Antibody variants against an Immunity protein 63 domain-containing protein

Target, an Immunity protein 63 domain-containing protein from Paenibacillus (possibly one domain of it): MSEQKSEIEAVITPLGYLYGRDAIYVDKLYYGLGRRMTLAGEFNGALASKSESDDFVMYTLRFEGVFYFNMVELDLYSDQLPPGQSDIKSNWLEYRQSPLLERAQQNQELKELRHFILFTYDDVFEIACQRYELELHPNKSNAE

Starting antibody Fv, with heavy (HC) and light (LC) chains each numbered sequentially: VH: QVQLQESGPGLVKPSQTLSLTCSFSGFSVNTRGIGVGWIRQPSGKGLEWLAYINFRGRANYNPSLKSRLTISKDTSKNQVSLKITSVTAADTAVYFCARLAGYSLDYWGQGTLVTVSS VL: DIQMTQSTSSLSASVGDRVTITCRASQRIHRLLAWYQQKPGKAVKLLIYYASRLHSGVPSRFSGSGSGTDYTLTISSLQQEDFATYFCQQAFDDTLTFGQGTKLEIK

Backbone model:
């Protein structure tokens, strides 16, 4: 039997890849009825591969159809990422294959489930959801 | 304008503790993504990073020197301090402090010479 | 444990020349690399961060490139004021490691 239980790749944001302990801050976490979860905080433009500025950029990250959520404080995180993960330099990753996704294939409602892991300054979030929306709120100082 | 200034004893005897202070203006060490680091340069040699402290007070140290180093901050005074214990002649150097942003040192002080001699 | 190597300790060039200074990491550092300029009697200046981003106020003749383990600083048309020592610095492993420096001498 193949041991390709987990394959993982970076999620590309409008700022490109975000990598480093200080790259992603989560300031607010909301979980609402209807399987919705929202993370809000700031991305560090200085640690973003395609950012035009070093400024922090406010974001709102909304997940819909959330069927799995796990949070662990970063310094207590002891799980190993899949082999080859040290070559993927992004704090926001998506599993292409995982045991969770394999189980989800047995359920028609969950066939489109996506499986993410997000490394932030304080915490590691693991989220399985049907879709997400990322909204950036760039610095408006140029608006005068 | 961002400015940093090092102060130190100039001369320290072997086995004593070297205490350095970085006084800065134009930024706060409590701003998200900001820190202050210490770097030294022995005469005629390259740069050696010693430590940094970030906005939440988390310290990181050069592993080869970690047992002798302590970095701390005093936010009310806009100061960051470094202590190096049990100094030897190998600790003679110019000591710099610099602002850390996004893992790069974007503004540096002019440096202060510390000589370790009997 | 990441080591940064600048294999050239000294480099001579004339005003107007294109100059390239190289830096190699002992492992992949994924563009978490900065370049600094040091002149006698002057504060050290950040030139380039995140391998290729120009720090504010740095002349556009300076550029950085590279990925993986191999990184370069380029001065497209050398000026008299560019006489200095240049250091690379990595930040991938939550430590800051500098290369040994490359002294640029203008003929």
């Amino acid at each position: 039997m193949s041991e390709q239980k987990s394959e993982i790749e970076a999620v590309i944001t409008p700022l490109g890849y975000l990598y480093g302990r200080d790259a992603i801050y989560v300031d607010k976490l909301y979980y609402g009825l209807g399987r919705r979860m929202t993370l809000a905080g700031e991305f560090n433009g200085a640690l973003a591969s395609k950012s035009e500025s070093d400024d922090f950029v406010m974001y709102t990250l909304r997940f819909e159809g959330v069927f799995y959520f796990n949070m662990v404080e970063l310094d207590l995180y002891s799980d190993q990422l899949p082999p080859g993960q040290s070559d993927i330099k992004s704090n926001w990753l998506e599993y292409r294959q995982s045991p969770l996704l394999e189980r989800a294939q047995q359920n028609q409602e969950l066939k489109e489930l996506r499986h993410f892991i997000l490394f932030t300054y304080d915490d590691v979030f693991e989220i399985a959801c049907q879709r997400y929306e990322l909204e950036l709120h760039p610095n408006k100082s140029n608006a005068e | 304008q961002v400015q940093l200034q090092e102060s130190g004893p100039g001369l320290v005897k072997p086995s004593q503790t070297l205490s350095l202070t970085c006084s800065f203006s134009g930024f706060s060490v409590n701003t998200r993504g900001i820190g202050v680091g210490w770097i030294r340069q022995p005469s005629g040699k390259g740069l050696e990073w010693l430590a940094y402290i970030n906005f939440r007070g988390r310290a990181n140290y050069n592993p080869s020197l970690k047992s002798r180093l302590t970095i701390s901050k005093d936010t009310s005074k806009n100061q960051v301090s470094l202590k190096i214990t049990s100094v030897t002649a190998a600790d003679t150097a110019v000591y710099f402090c610099a602002r850390l942003a996004g893992y790069s040192l974007d503004y540096w002080g002019q440096g202060t010479l510390v000589t370790v001699s009997s | 444990d990441i080591q940064m190597t600048q294999s050239t300790s000294s480099l001579s060039a004339s005003v107007g020349d294109r100059v390239t200074i190289t830096c190699r990491a002992s492992q992949r550092i994924h563009r978490l690399l900065a370049w600094y300029q040091q002149k006698p009697g002057k504060a050290v200046k950040l030139l380039i961060y995140y391998a290729s981003r120009l720090h504010s106020g740095v002349p556009s003749r300076f550029s950085g490139s590279g990925s993986g383990t191999d990184y370069t600083l380029t001065i497209s048309s050398l000026q008299q004021e560019d006489f200095a020592t240049y250091f690379c610095q990595q930040a991938f492993d939550d430590t800051l490691t500098f290369g040994q420096g490359t002294k640029l001498e203008i003929k």

All structures and effects on binding here are computed predictions, presumably reasonable guesses but not measurements.

With HC p.Arg32Met, is predicted binding tightened or loosened? Loosened, compared with the starting design, which serves as the reference. In CDR-H1, HC Arg32 forms salt bridges with target Asp27 and Glu42 and lies against target Tyr25 and Phe56. The variant cannot be placed reliably, but methionine is uncharged, so losing the salt bridges is a likely cost.

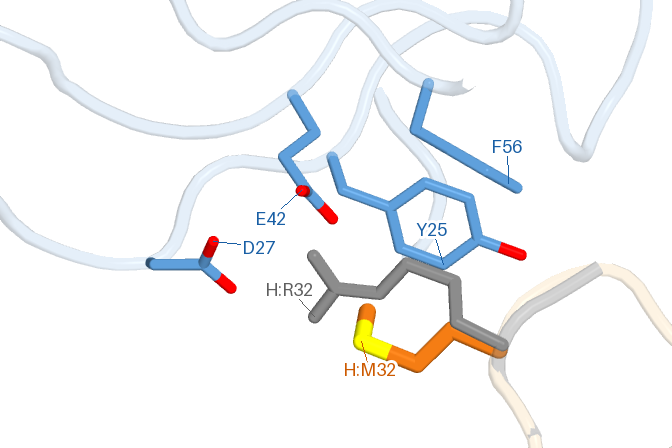
HC p.Arg32Met overlaid on the reference pose near target Tyr25, Asp27, Glu42 and Phe56, with the old side chain gray, the new one orange and target residues blue. Dashes in these pictures mark polar contacts in a single prediction; the discussion ignores those that don't recur across predictions.

If we swap in HC p.Phe55Tyr, does the binder hold on any differently? Yes, it is predicted to lose hold. HC Phe55, in CDR-H2, rests against target Tyr25 and Tyr121. Tyrosine adds only a hydroxyl, which may be hard to accommodate beside these rings, though the variant's contacts are uncertain.

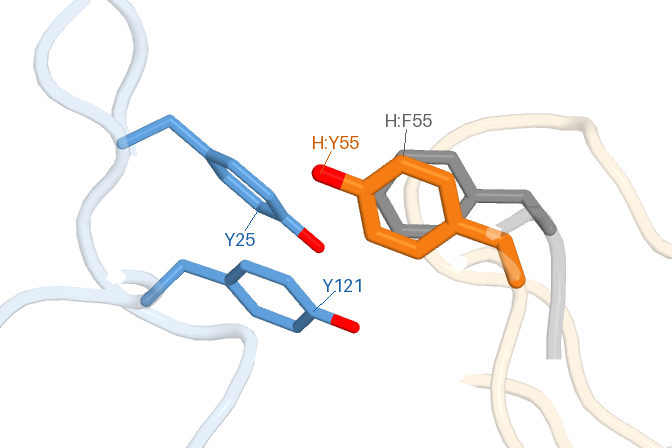
HC p.Phe55Tyr beside target Tyr25 and Tyr121.

Does binding survive HC p.Arg32Lys with LC p.Arg53Gln intact? No, it weakens in the model, and no dependable pose emerges. LC Arg53, in CDR-L2, hydrogen-bonds to the backbone of target Gly45 and Ala48 and forms a salt bridge with target Asp54. Glutamine gives up that charge. Lysine at HC 32 stays positive but lacks arginine's broad guanidinium group, which may be needed to span the neighboring acids. Either mutation, or both, could be responsible.

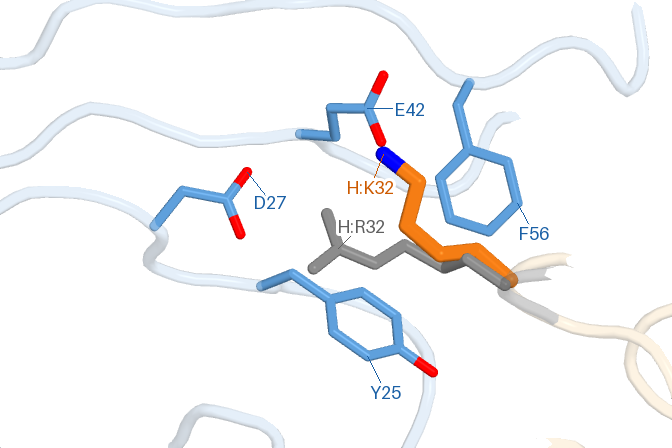
HC p.Arg32Lys overlaid on the reference pose near target Tyr25, Asp27, Glu42 and Phe56.

Which direction does predicted affinity move with HC p.Tyr103His and LC p.His30Leu? Downward. In the reference, HC Tyr103 in CDR-H3 leans on target Leu47, and LC His30 in CDR-L1 touches target Lys89. Histidine offers the leucine a smaller ring, while a nonpolar residue at LC 30 may be a poor neighbor for a charged loop. The new contacts are unresolved, and the effects of the mutations cannot be separated.

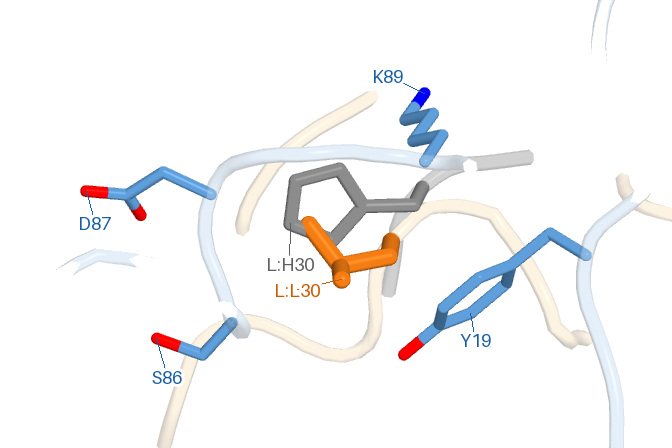
LC p.His30Leu near target Tyr19, Ser86, Asp87 and Lys89.

With LC p.Arg53Trp, is binding tightened or loosened? Loosened, by the look of the prediction. Tryptophan is bulky and neutral, with much less capacity to donate hydrogen bonds. Its placement is uncertain, but it probably cannot replace arginine's bonds to the backbone of target Gly45 and Ala48, and it has no charge to pair with target Asp54.

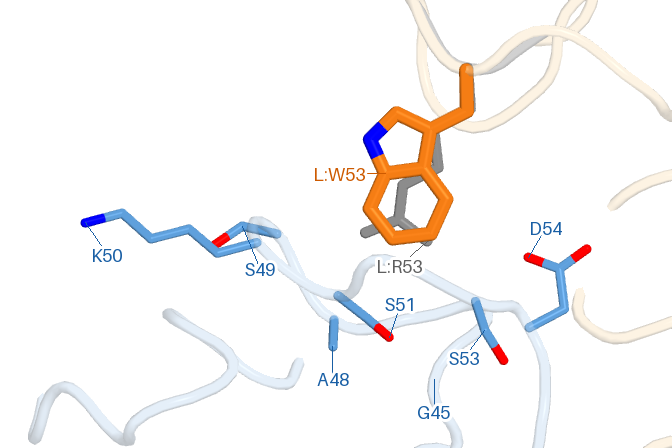
LC p.Arg53Trp overlaid on the reference pose near target Gly45, Ala48, Ser49 and Asp54.

If we swap in HC p.Arg56Asn and LC p.Arg53Asn, does the binder hold on any differently? Yes, its modelled hold weakens. HC Arg56, in CDR-H2, lies along target Tyr121 and forms a salt bridge with target Asp122, while LC Arg53 pairs with target Asp54. Asparagine is short and neutral, so both positions lose reach and charge. The variant has no trustworthy pose, and either loss could explain the result.

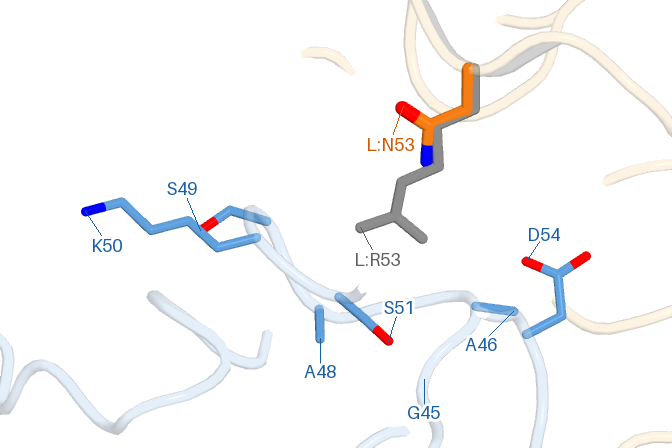
LC p.Arg53Asn overlaid on the reference pose near target Gly45, Ala48, Ser51 and Asp54.

Does binding survive HC p.Tyr103Asn intact? Yes, and it is predicted to improve, so this variant becomes the reference. Asparagine keeps the contact that tyrosine made with target Leu47. Elsewhere, LC Tyr50 now meets Leu47 too, and LC His30 gains a hydrogen bond to the backbone of target Asp87. An aromatic ring is apparently unnecessary at HC 103, and the compact amide may let the light chain settle more closely against the target.

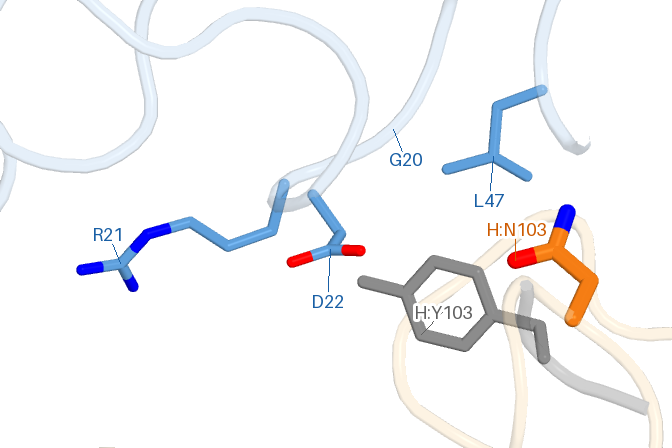
HC p.Tyr103Asn near target Gly20, Arg21, Asp22 and Leu47.

Which direction does computed affinity move with HC p.Gly33Tyr? Sharply downward. HC Gly33, in CDR-H1, only grazes target Asp22, Tyr25 and Phe56. Such light contact does not mean there is room to fill: glycine has no side chain, and a large ring could collide with the target or distort the loop carrying HC Arg32. This remains an inference, since the variant cannot be positioned with confidence.

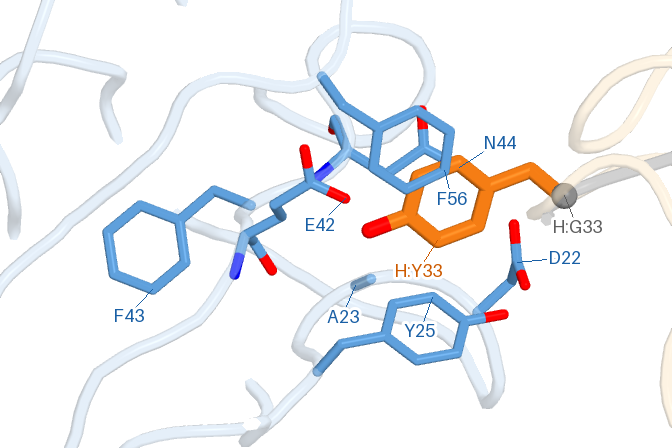
HC p.Gly33Tyr overlaid on the reference pose near target Asp22, Tyr25, Asn44 and Phe56.

With HC p.Val29Leu, is binding tightened or loosened? Tightened, according to the prediction, and the mutation joins the reference. Neither valine nor leucine at this CDR-H1 position makes a lasting contact with the target, so the contacts do not explain the gain. Leucine might support the loop better from within the antibody.

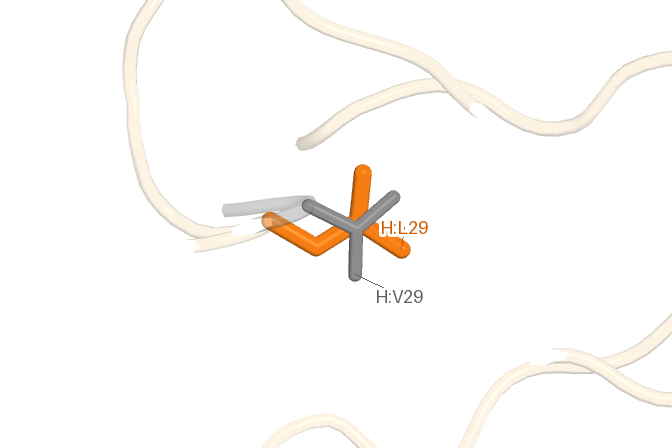
HC p.Val29Leu, with no target residue close enough to be drawn.

If we swap in LC p.Arg53Lys, does the binder hold on any differently? Yes, it is predicted to hold far less well. In the current reference, LC Arg53 hydrogen-bonds to the backbone of target Gly45, Ala48 and Ser51. Lysine keeps the positive charge, so charge alone seems insufficient. Its contacts are unclear, but its compact amino tip probably cannot reach across several backbone carbonyls as a flat guanidinium group can. That would also fit the results with glutamine, tryptophan and asparagine.

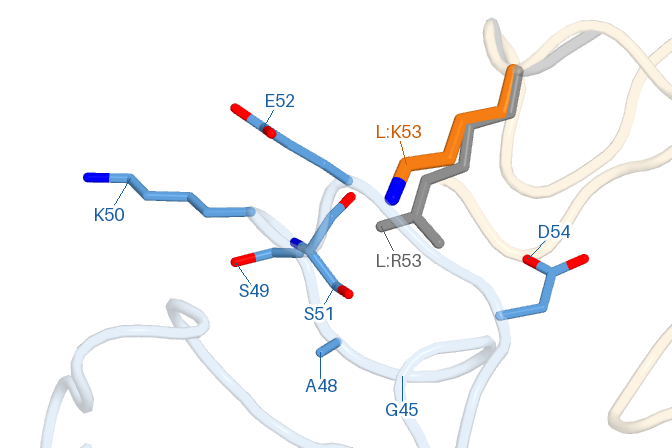
LC p.Arg53Lys overlaid on the reference pose near target Gly45, Ala48, Ser51 and Asp54.

Does binding survive HC p.Asn54Asp with LC p.Leu32Trp intact? Yes, and predicted binding improves, so both enter the reference. In CDR-L1, LC Trp32 keeps leucine's contact with target Tyr19 and extends to target Leu47. In CDR-H2, HC Asp54 retains asparagine's hydrogen bond to target Tyr121, although it brings a like charge close to target Asp22. LC Phe92 gains a backbone hydrogen bond to Tyr19, LC Arg53 trades its backbone partner Gly45 for target Ser49, and LC Tyr50 loses touch with Leu47. Tryptophan's broader nonpolar surface is a plausible benefit, but neither mutation is tested alone.

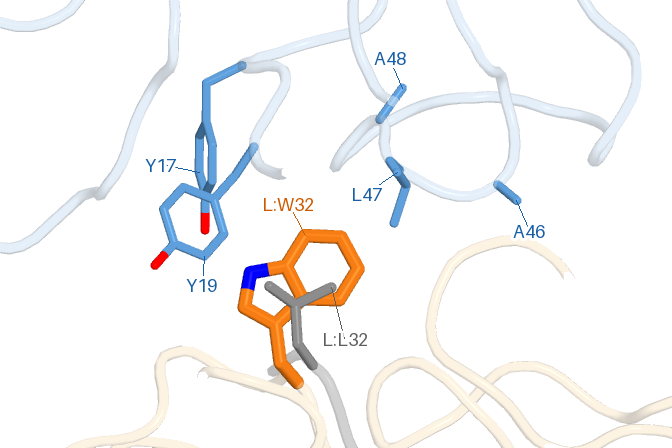
LC p.Leu32Trp near target Tyr17, Tyr19, Ala46 and Leu47.

Which direction does predicted affinity move with HC p.Arg56Tyr and HC p.Arg58Leu? Steeply downward. Both CDR-H2 arginines rest on target Tyr121, with HC Arg56 pairing with target Asp122 and HC Arg58 with target Asp75. Leucine could relieve repulsion between HC Arg58 and the adjacent target Arg21, but losing the salt bridges probably outweighs that. No reliable pose is available, and each mutation's share is unknown.

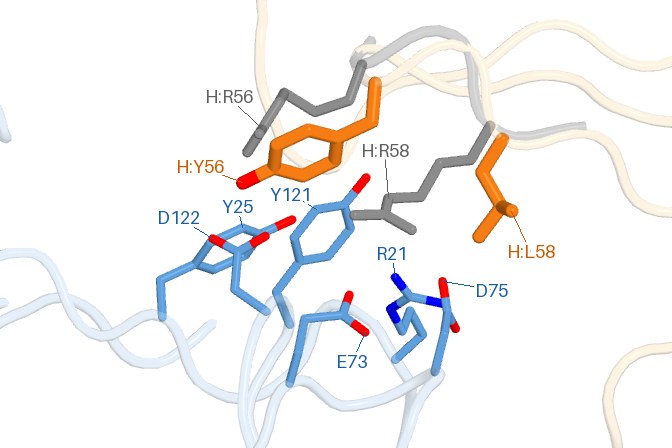
HC p.Arg56Tyr and HC p.Arg58Leu overlaid on the reference pose near target Arg21, Asp75, Tyr121 and Asp122.

With HC p.Gly33Arg, is binding tightened or loosened? Greatly loosened, in the model. Glycine brushes target Asp22, Tyr25 and Phe56, and arginine could in principle pair with the aspartate, yet no convincing arrangement appears. Since tyrosine also fares badly here, lack of space or a need for glycine's backbone flexibility is the likelier explanation.

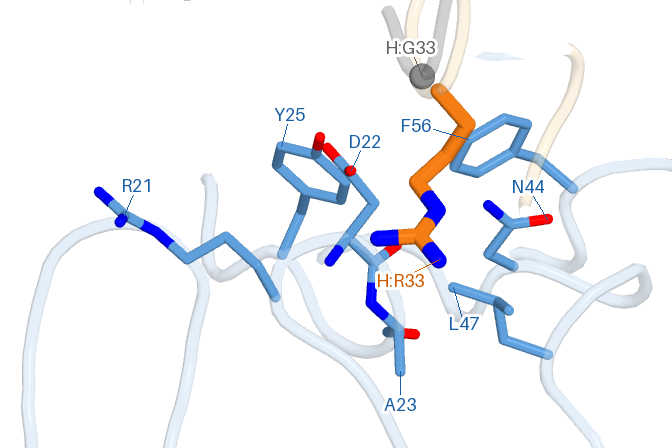
HC p.Gly33Arg overlaid on the reference pose near target Arg21, Asp22, Tyr25 and Phe56.

If we swap in LC p.Tyr50Phe, does the binder hold on any differently? Not really; predicted binding is about the same, and the reference keeps tyrosine. In CDR-L2, LC Tyr50 hydrogen-bonds to target Tyr17 and sits against target Ser49. Phenylalanine loses the hydrogen bond but preserves the Ser49 contact, suggesting that the hydroxyl contributes little.

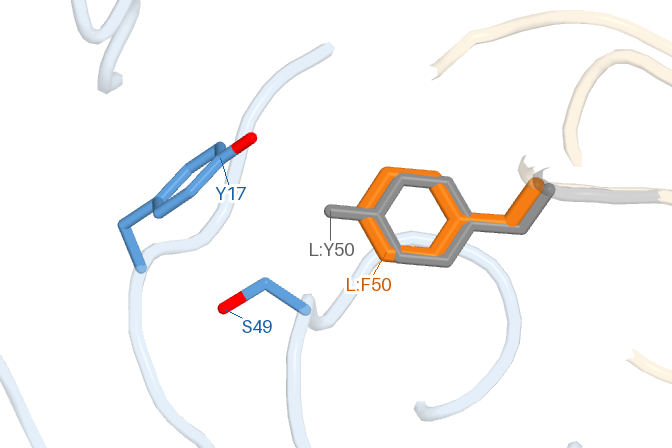
LC p.Tyr50Phe beside target Tyr17 and Ser49.

The best design carries HC p.Val29Leu, HC p.Asn54Asp, HC p.Tyr103Asn and LC p.Leu32Trp. It is predicted to bind far better than the starting antibody, and its interface is modelled with confidence.

Its sequence: VH: QVQLQESGPGLVKPSQTLSLTCSFSGFSLNTRGIGVGWIRQPSGKGLEWLAYIDFRGRANYNPSLKSRLTISKDTSKNQVSLKITSVTAADTAVYFCARLAGNSLDYWGQGTLVTVSS VL: DIQMTQSTSSLSASVGDRVTITCRASQRIHRWLAWYQQKPGKAVKLLIYYASRLHSGVPSRFSGSGSGTDYTLTISSLQQEDFATYFCQQAFDDTLTFGQGTKLEIK

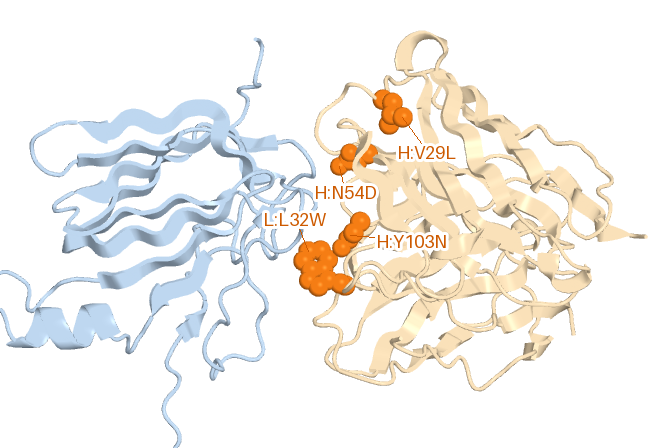
The whole final complex, with the target pale blue, the binder pale orange and the side chains that differ from the start shown as orange spheres.

What does this target want from a binder? Above all, the predictions favor well-placed arginines: HC Arg32 facing target Asp27 and Glu42, HC Arg56 and Arg58 facing target Asp122 and Asp75, and LC Arg53 bonding to the target backbone around Ala48 and Ser49. They also favor aromatic packing, with HC Phe55 against target Tyr25 and Tyr121, and LC Trp32 and Phe92 around target Tyr19, although the tryptophan's benefit is seen only together with HC Asp54. A compact asparagine suits HC 103, leucine is preferred to valine at HC 29, and either tyrosine or phenylalanine serves at LC 50. The predictions argue against neutralizing the interface arginines, treating lysine as their equivalent, adding a hydroxyl at HC 55, or replacing HC Gly33 with a large side chain.